Student: A valine sits in the middle of this site, on a helix and just after a proline. It belongs to our target, a GreA/GreB family elongation factor from Niveispirillum.

The target sequence is: MNRKVQIGDPPIRILRNDLEKIENLLDSLHRSYARISLFLQNEVMRADIVDGTVKGQFVQLGSHVSFTDEAGRVHAGTLFMPEESQPNPPDGISILTPVGCALLGLSPGQTISYDTIDSRTKQITVQAVQNPGD

The starting design, a 92-residue minibinder, is: SDIEKLIELIIEFLEAVKKGDKKNAKKGLYRIINFLNSIVKKVKNEDSKDVILETIIALQYYKVFDDFDDYIVKQIIKYLIKALIALKDDEQ

A model of the two together, with the target as the first chain:
């Protein structure tokens, strides 16, 4: 069963440097990540690729993001890409999770639907983004 | 051993959940994830490695929402039991 990313999902932006890191990750992922890899590939393929000089608040690798779920509960964390032999950030949101893939590239006010690890469809809305460069 | 350390971390997580200590339950889950990440590369059996990685993915996801209701805790425990079995199988 493939993911439910649809034409008409909110437009997203991905930094060129983040794209390069993500593509390297995708080339080396263990087979256990196959479903997440496909989701992440689709997000990368549909994204507007921008250079680091483009100003704007959108979720990047290293961004601290706050978002709401369908129940209106607020969640927050730092989007990160797992690296070899490095501990996860304490408040980290791994890009190798359904919610991490869904957050990538979103701007405040944008809503996206995604399938969870147990194949339920959930929705999140980004409230605020604080980028690592400021 | 890795099994003994994982059991210790699971007990700490479950104690926090029993107390309703949401912050320490989330911290306990974080420690479990970090421990599994630290040992996964030395797991020799490929099926065991699959289980450990799937457990890491699931725990990373559940940690984000920190909704530790009965259903979520049950799912976390199921993954953790599978991880323990996978580690024991890999010792063979």

How does the binder meet that valine?

Tutor: That is target Val99, and binder Tyr61, Val64 and Phe65 gather around it. The binder's third helix supplies most of the interface, with help from the second and fourth. All the structures and outcomes we discuss are computed, so they are plausible but untested by experiment.

Student: The first candidate is Tyr61→Trp. The tyrosine lies against target Thr97, Pro98, Val99, Thr116 and Ile117 and hydrogen-bonds to Tyr114. What happens?

Tutor: Predicted binding is far weaker, and the starting design remains the incumbent, our best so far. No reliable bound arrangement emerges, possibly because the larger ring does not fit.

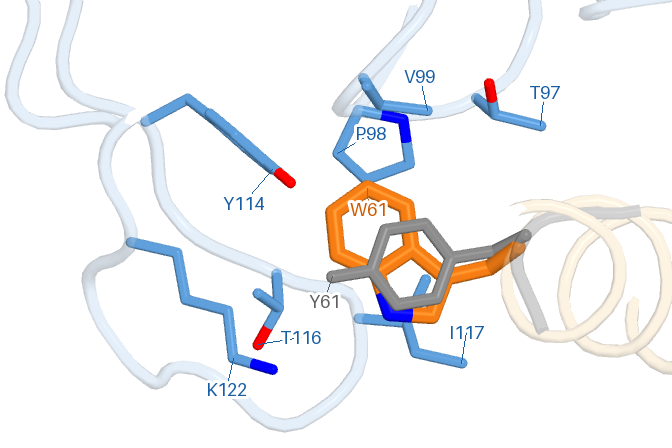
Tyr61→Trp is overlaid on the earlier pose near target Pro98, Val99 and Tyr114, with the old side chain gray, the new one orange and target residues blue. The close-ups each come from a single predicted structure, whose polar contacts are dashed; the discussion ignores those that don't recur across predictions.

Student: What about Tyr61→Glu, among the same neighbors?

Tutor: It ranks far higher and becomes the incumbent. Glu61 still touches target Pro98 and Val99 and now hydrogen-bonds to the Val99 backbone. Binder Ile57 and Ala58 also reach target Ile117, and binder Phe65 reaches target Lys122. Backbone NH groups near the start of a helix are good partners for a carboxylate, which may explain the gain.

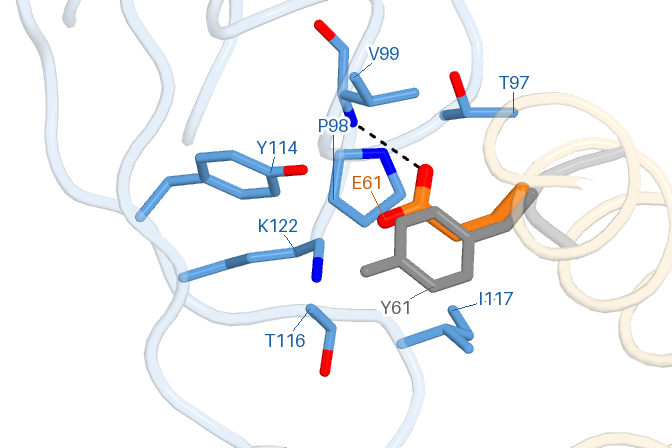
Tyr61→Glu is shown with target Thr97, Pro98, Val99, Tyr114 and Ile117.

Student: Next come Asn34→Thr, Glu54→His and Glu61→Arg together. Asn34 grazes target Asn88, Glu54 grazes target Ser32, and Glu61 has that backbone bond.

Tutor: Computed binding goes down sharply, with no trustworthy placement on the target, so the incumbent stays. Arginine cannot accept a backbone hydrogen bond as glutamate can, making it the natural suspect, but the other changes may share the blame.

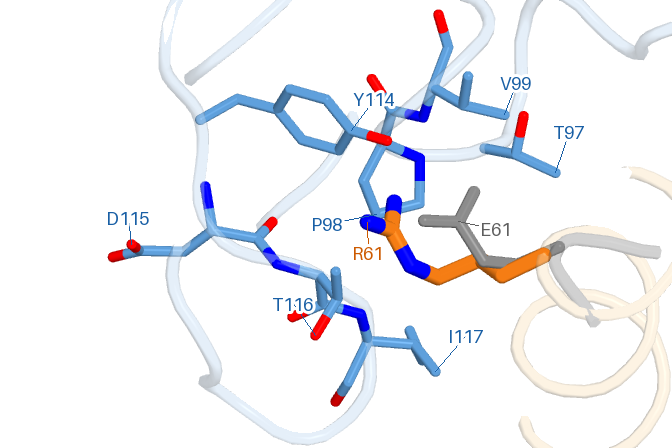
Glu61→Arg is overlaid on the earlier pose beside target Pro98, Val99, Tyr114 and Asp115.

Student: How does Ile33→Tyr do? This isoleucine in the binder's second helix only brushes target Asn88.

Tutor: It ranks about level with the incumbent and is not kept. The tyrosine also just brushes Asn88, so the ring seems to find little to engage. Elsewhere, small gains in contact accompany the loss of binder Tyr30's packing against that asparagine.

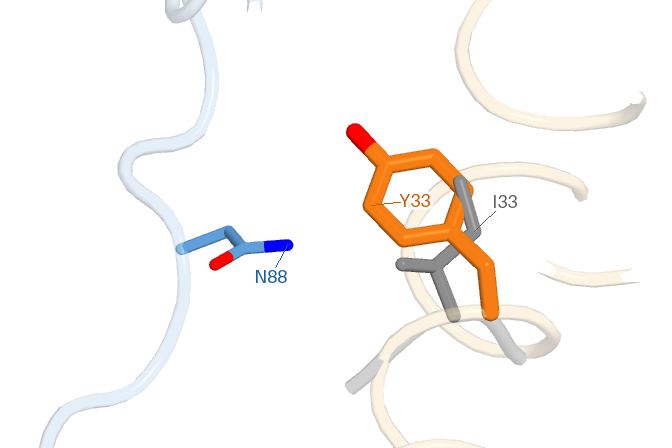
Ile33→Tyr is shown beside target Asn88.

Student: And Asn37→Lys? Asn37 also has only a glancing contact with target Asn88.

Tutor: Predicted affinity is essentially unchanged, and the incumbent stands. The lysine hydrogen-bonds to target Asn88 and the backbones of Glu83 and Gln86. Those bonds bring no clear benefit, perhaps because they replace similar bonds to water.

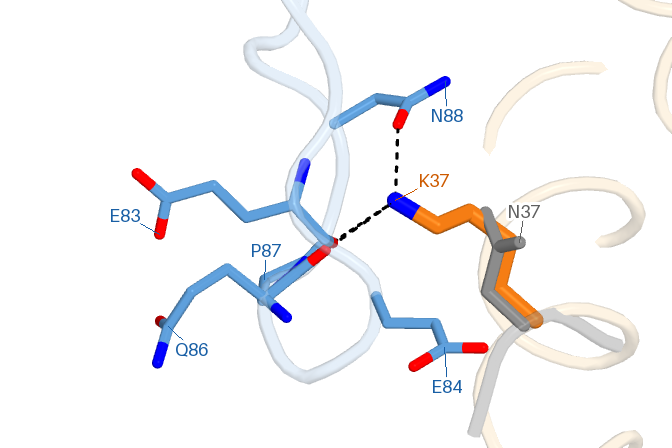
Asn37→Lys is shown with target Glu83, Glu84, Gln86, Pro87 and Asn88.

Student: In the fourth helix, Tyr71 hydrogen-bonds to target Asp118 and leans on Arg120. What does Tyr71→Phe do?

Tutor: It performs about the same in silico and is set aside. The ring still rests on Arg120 while the hydrogen bond disappears, suggesting that the hydroxyl contributes little.

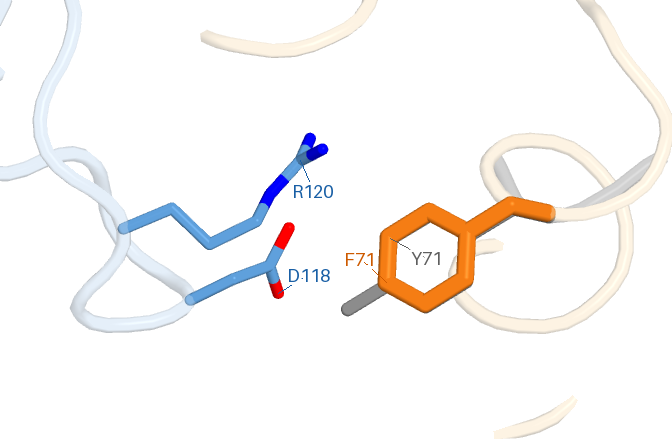
Tyr71→Phe is shown with target Asp118 and Arg120.

Student: Now take Tyr30→Arg, Lys49→Ser and Leu53→Asn. Binder Tyr30 lies along target Asn88, Pro89 and Pro90, bonding to the Asn88 backbone. In the third helix, Lys49 touches target His30, and Leu53 covers target His30, Ser32 and Tyr33.

Tutor: Predicted binding is weaker, so none is carried forward. Arg30 scarcely reaches target Pro90. Ser49 and Asn53 both hydrogen-bond to target His30, but binder Asp50 loses its bond to target Ser32. Reduced nonpolar packing is a plausible cause, though this candidate cannot separate the changes.

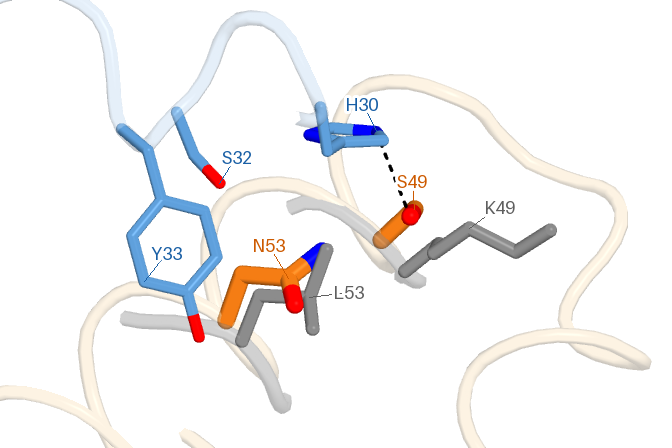
Leu53→Asn and Lys49→Ser are shown with target His30, Ser32 and Tyr33.

Student: What if Tyr30→Arg comes alone, against that same target loop?

Tutor: It also underperforms the incumbent in silico and is dropped. The arginine touches target Pro90 but gives up Asn88 and Pro89, and binder Lys63 loses its bond to the Pro90 backbone. Aromatic rings sit well against prolines, so the tyrosine's ring and hydrogen bond probably suit this loop better.

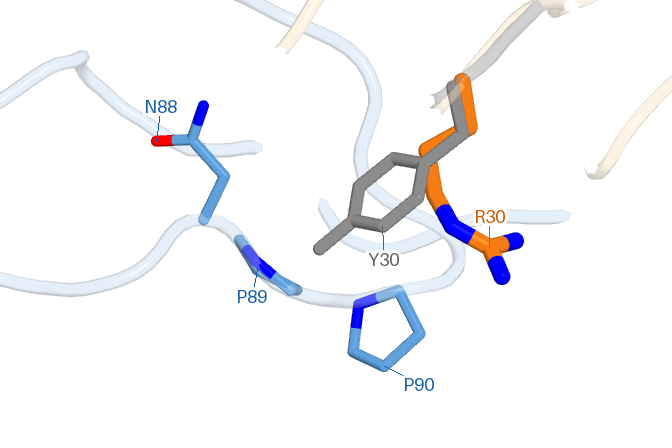
Tyr30→Arg is shown with target Asn88, Pro89 and Pro90.

Student: Asp47, in the third helix, forms a salt bridge with target Arg31. How does Asp47→Thr fare?

Tutor: Computed binding holds about steady, and Asp47 stays. The threonine makes no lasting contact, but binder Glu46 picks up a salt bridge to Arg31, which may compensate.

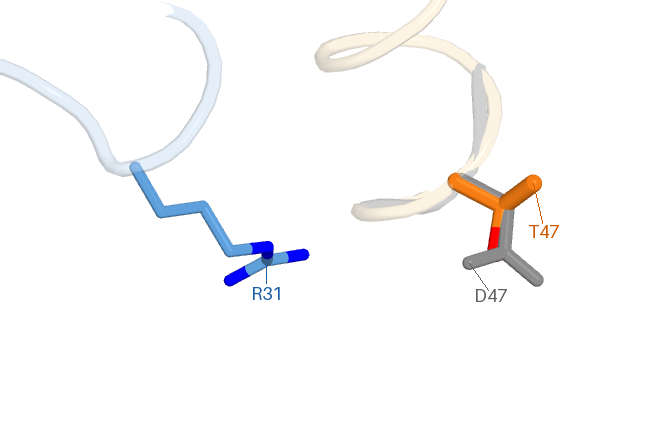
Asp47→Thr is shown beside target Arg31.

Student: Further along that helix, Lys63 hydrogen-bonds to the backbones of target Pro90 and Gly92. What about Lys63→Gln?

Tutor: The ranking hardly moves, so the incumbent remains. Glutamine has no persistent contact with the target, which suggests the lysine's bonds are worth little overall.

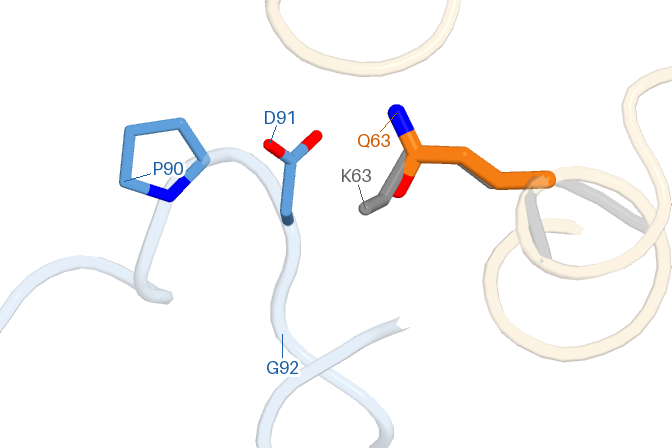
Lys63→Gln is shown with target Pro90, Asp91 and Gly92.

Student: And Ala58→Gly? That alanine, also in the third helix, rests against target Ile117.

Tutor: Predicted affinity decreases, and alanine is retained. Glycine hardly reaches Ile117, and binder Tyr62 loses its contact there too. The methyl group probably fills useful space, and glycine may also loosen the helix.

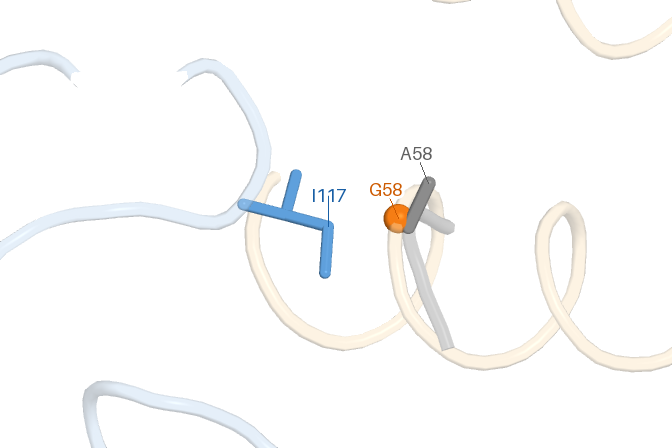
Ala58→Gly is shown beside target Ile117.

Student: In the loop after that helix, binder Asp67 has a salt bridge to target Arg73. What follows from Asp67→Gln?

Tutor: Predicted binding is much the same, and the change is not adopted. Glutamine lies against Arg73 without pairing charges, while binder Glu61 gains a bond to target Tyr114. The salt bridge appears dispensable.

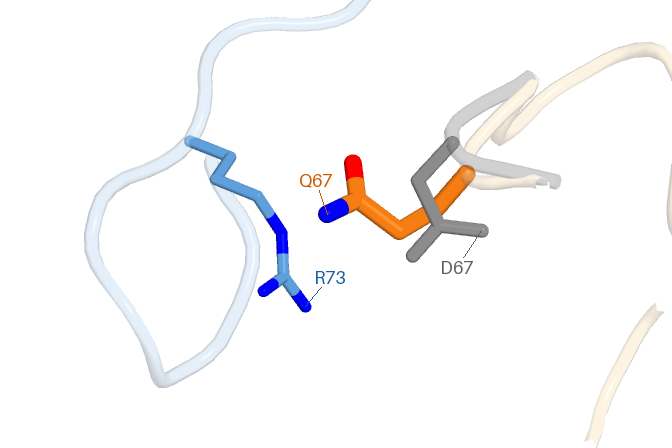
Asp67→Gln is shown beside target Arg73.

Student: Back in the third helix, Ile57 touches target Tyr33 and Ile117. How does Ile57→Val compare?

Tutor: It ranks alongside the incumbent without replacing it. Valine keeps target Tyr33 and trades Ile117 for Ile36 and Thr97. This patch seems to accept either branched, nonpolar side chain.

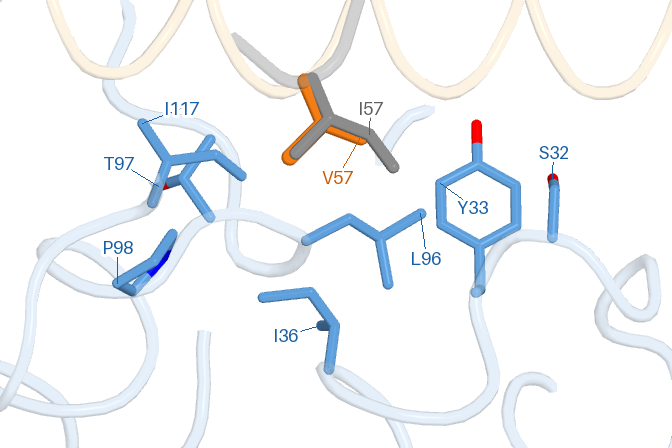
Ile57→Val is shown with target Tyr33, Ile36, Thr97 and Ile117.

Student: Binder Phe65 sits in a loop, against target Phe67, His75, Val99 and Lys122. What does Phe65→Met do?

Tutor: Predicted affinity stays about where it is, and phenylalanine remains. Methionine meets the same residues, so nonpolar bulk may matter more here than an aromatic ring.

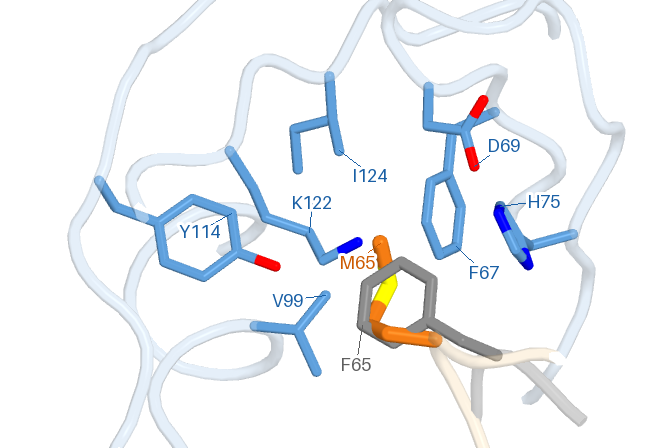
Phe65→Met is shown with target Phe67, His75, Val99 and Lys122.

Student: Consider Asn37→Lys, Lys63→Tyr and Gln75→Arg together. Asn37 skims target Asn88, Lys63 bonds to the backbones of target Pro90 and Gly92, and binder Gln75, in the fourth helix, has no stable partner on the target.

Tutor: This candidate ranks higher and becomes the incumbent, with all three changes. Lys37 hydrogen-bonds to target Asn88 and the Gln86 backbone. Tyr63 lies on target Pro90 and bonds to its backbone, and Arg75 forms a salt bridge with target Asp118. Since Asn37→Lys alone makes little difference, the new ring or charge pair may be responsible, but neither is isolated, and the changes could act jointly.

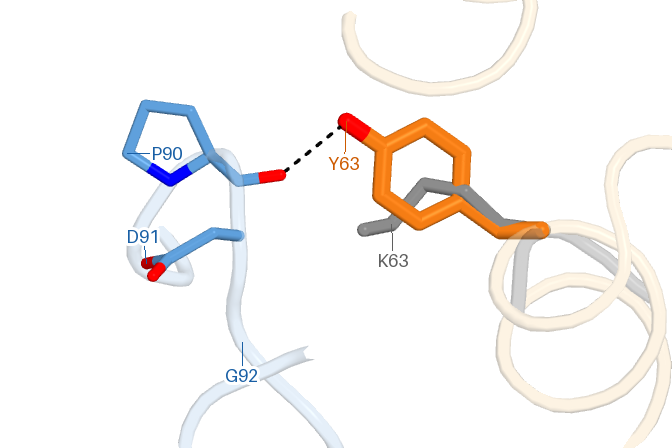
Lys63→Tyr is shown with target Pro90, Asp91 and Gly92.

Student: What about Ile72→Glu? This fourth-helix isoleucine has no regular contact with the target.

Tutor: Computed binding goes up, and the change is kept. Glu72 only grazes target Arg120, so its own contacts do not explain the result, though charge attraction might help. Elsewhere, binder Glu61, Phe65 and Tyr79 gain contacts with target Thr116, Ile124 and Asp118, respectively.

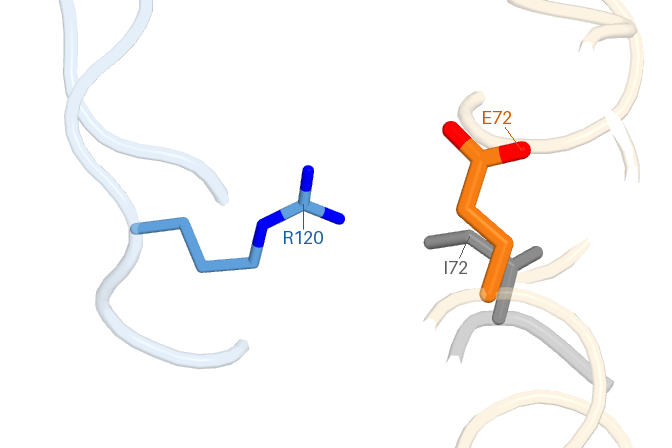
Ile72→Glu is shown beside target Arg120.

Student: Which design comes out best overall?

Tutor: That one, carrying Asn37→Lys, Tyr61→Glu, Lys63→Tyr, Ile72→Glu and Gln75→Arg. It ranks far higher than the start, and its interface is predicted with confidence.

Its sequence is: SDIEKLIELIIEFLEAVKKGDKKNAKKGLYRIINFLKSIVKKVKNEDSKDVILETIIALQEYYVFDDFDDYEVKRIIKYLIKALIALKDDEQ

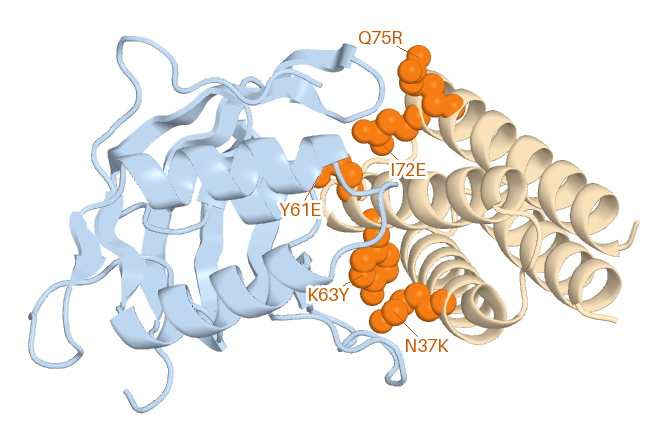
The whole final complex is shown with the target pale blue, the binder pale orange and the side chains that differ from the start as orange spheres.

Student: So what does this target want from a binder?

Tutor: Above all, the predictions favor glutamate at binder position 61, bonded to the backbone of target Val99. They also favor keeping binder Tyr30 against the target's Asn88 to Pro90 loop, and binder Ala58 against target Ile117. Nonpolar side chains fill out the interface, with isoleucine or valine serving at binder position 57 and phenylalanine or methionine at 65. Around them, binder Lys37, Tyr63 and Arg75 are favored as a group, as is Glu72 near target Arg120, while the polar contacts of binder Asp47, Asp67 and Tyr71 each look replaceable.

For predicted binding, the things to avoid in the binder are tryptophan at 61, arginine at 30 and glycine at 58. Arginine at 61 is suspect too, although it appears only alongside other changes.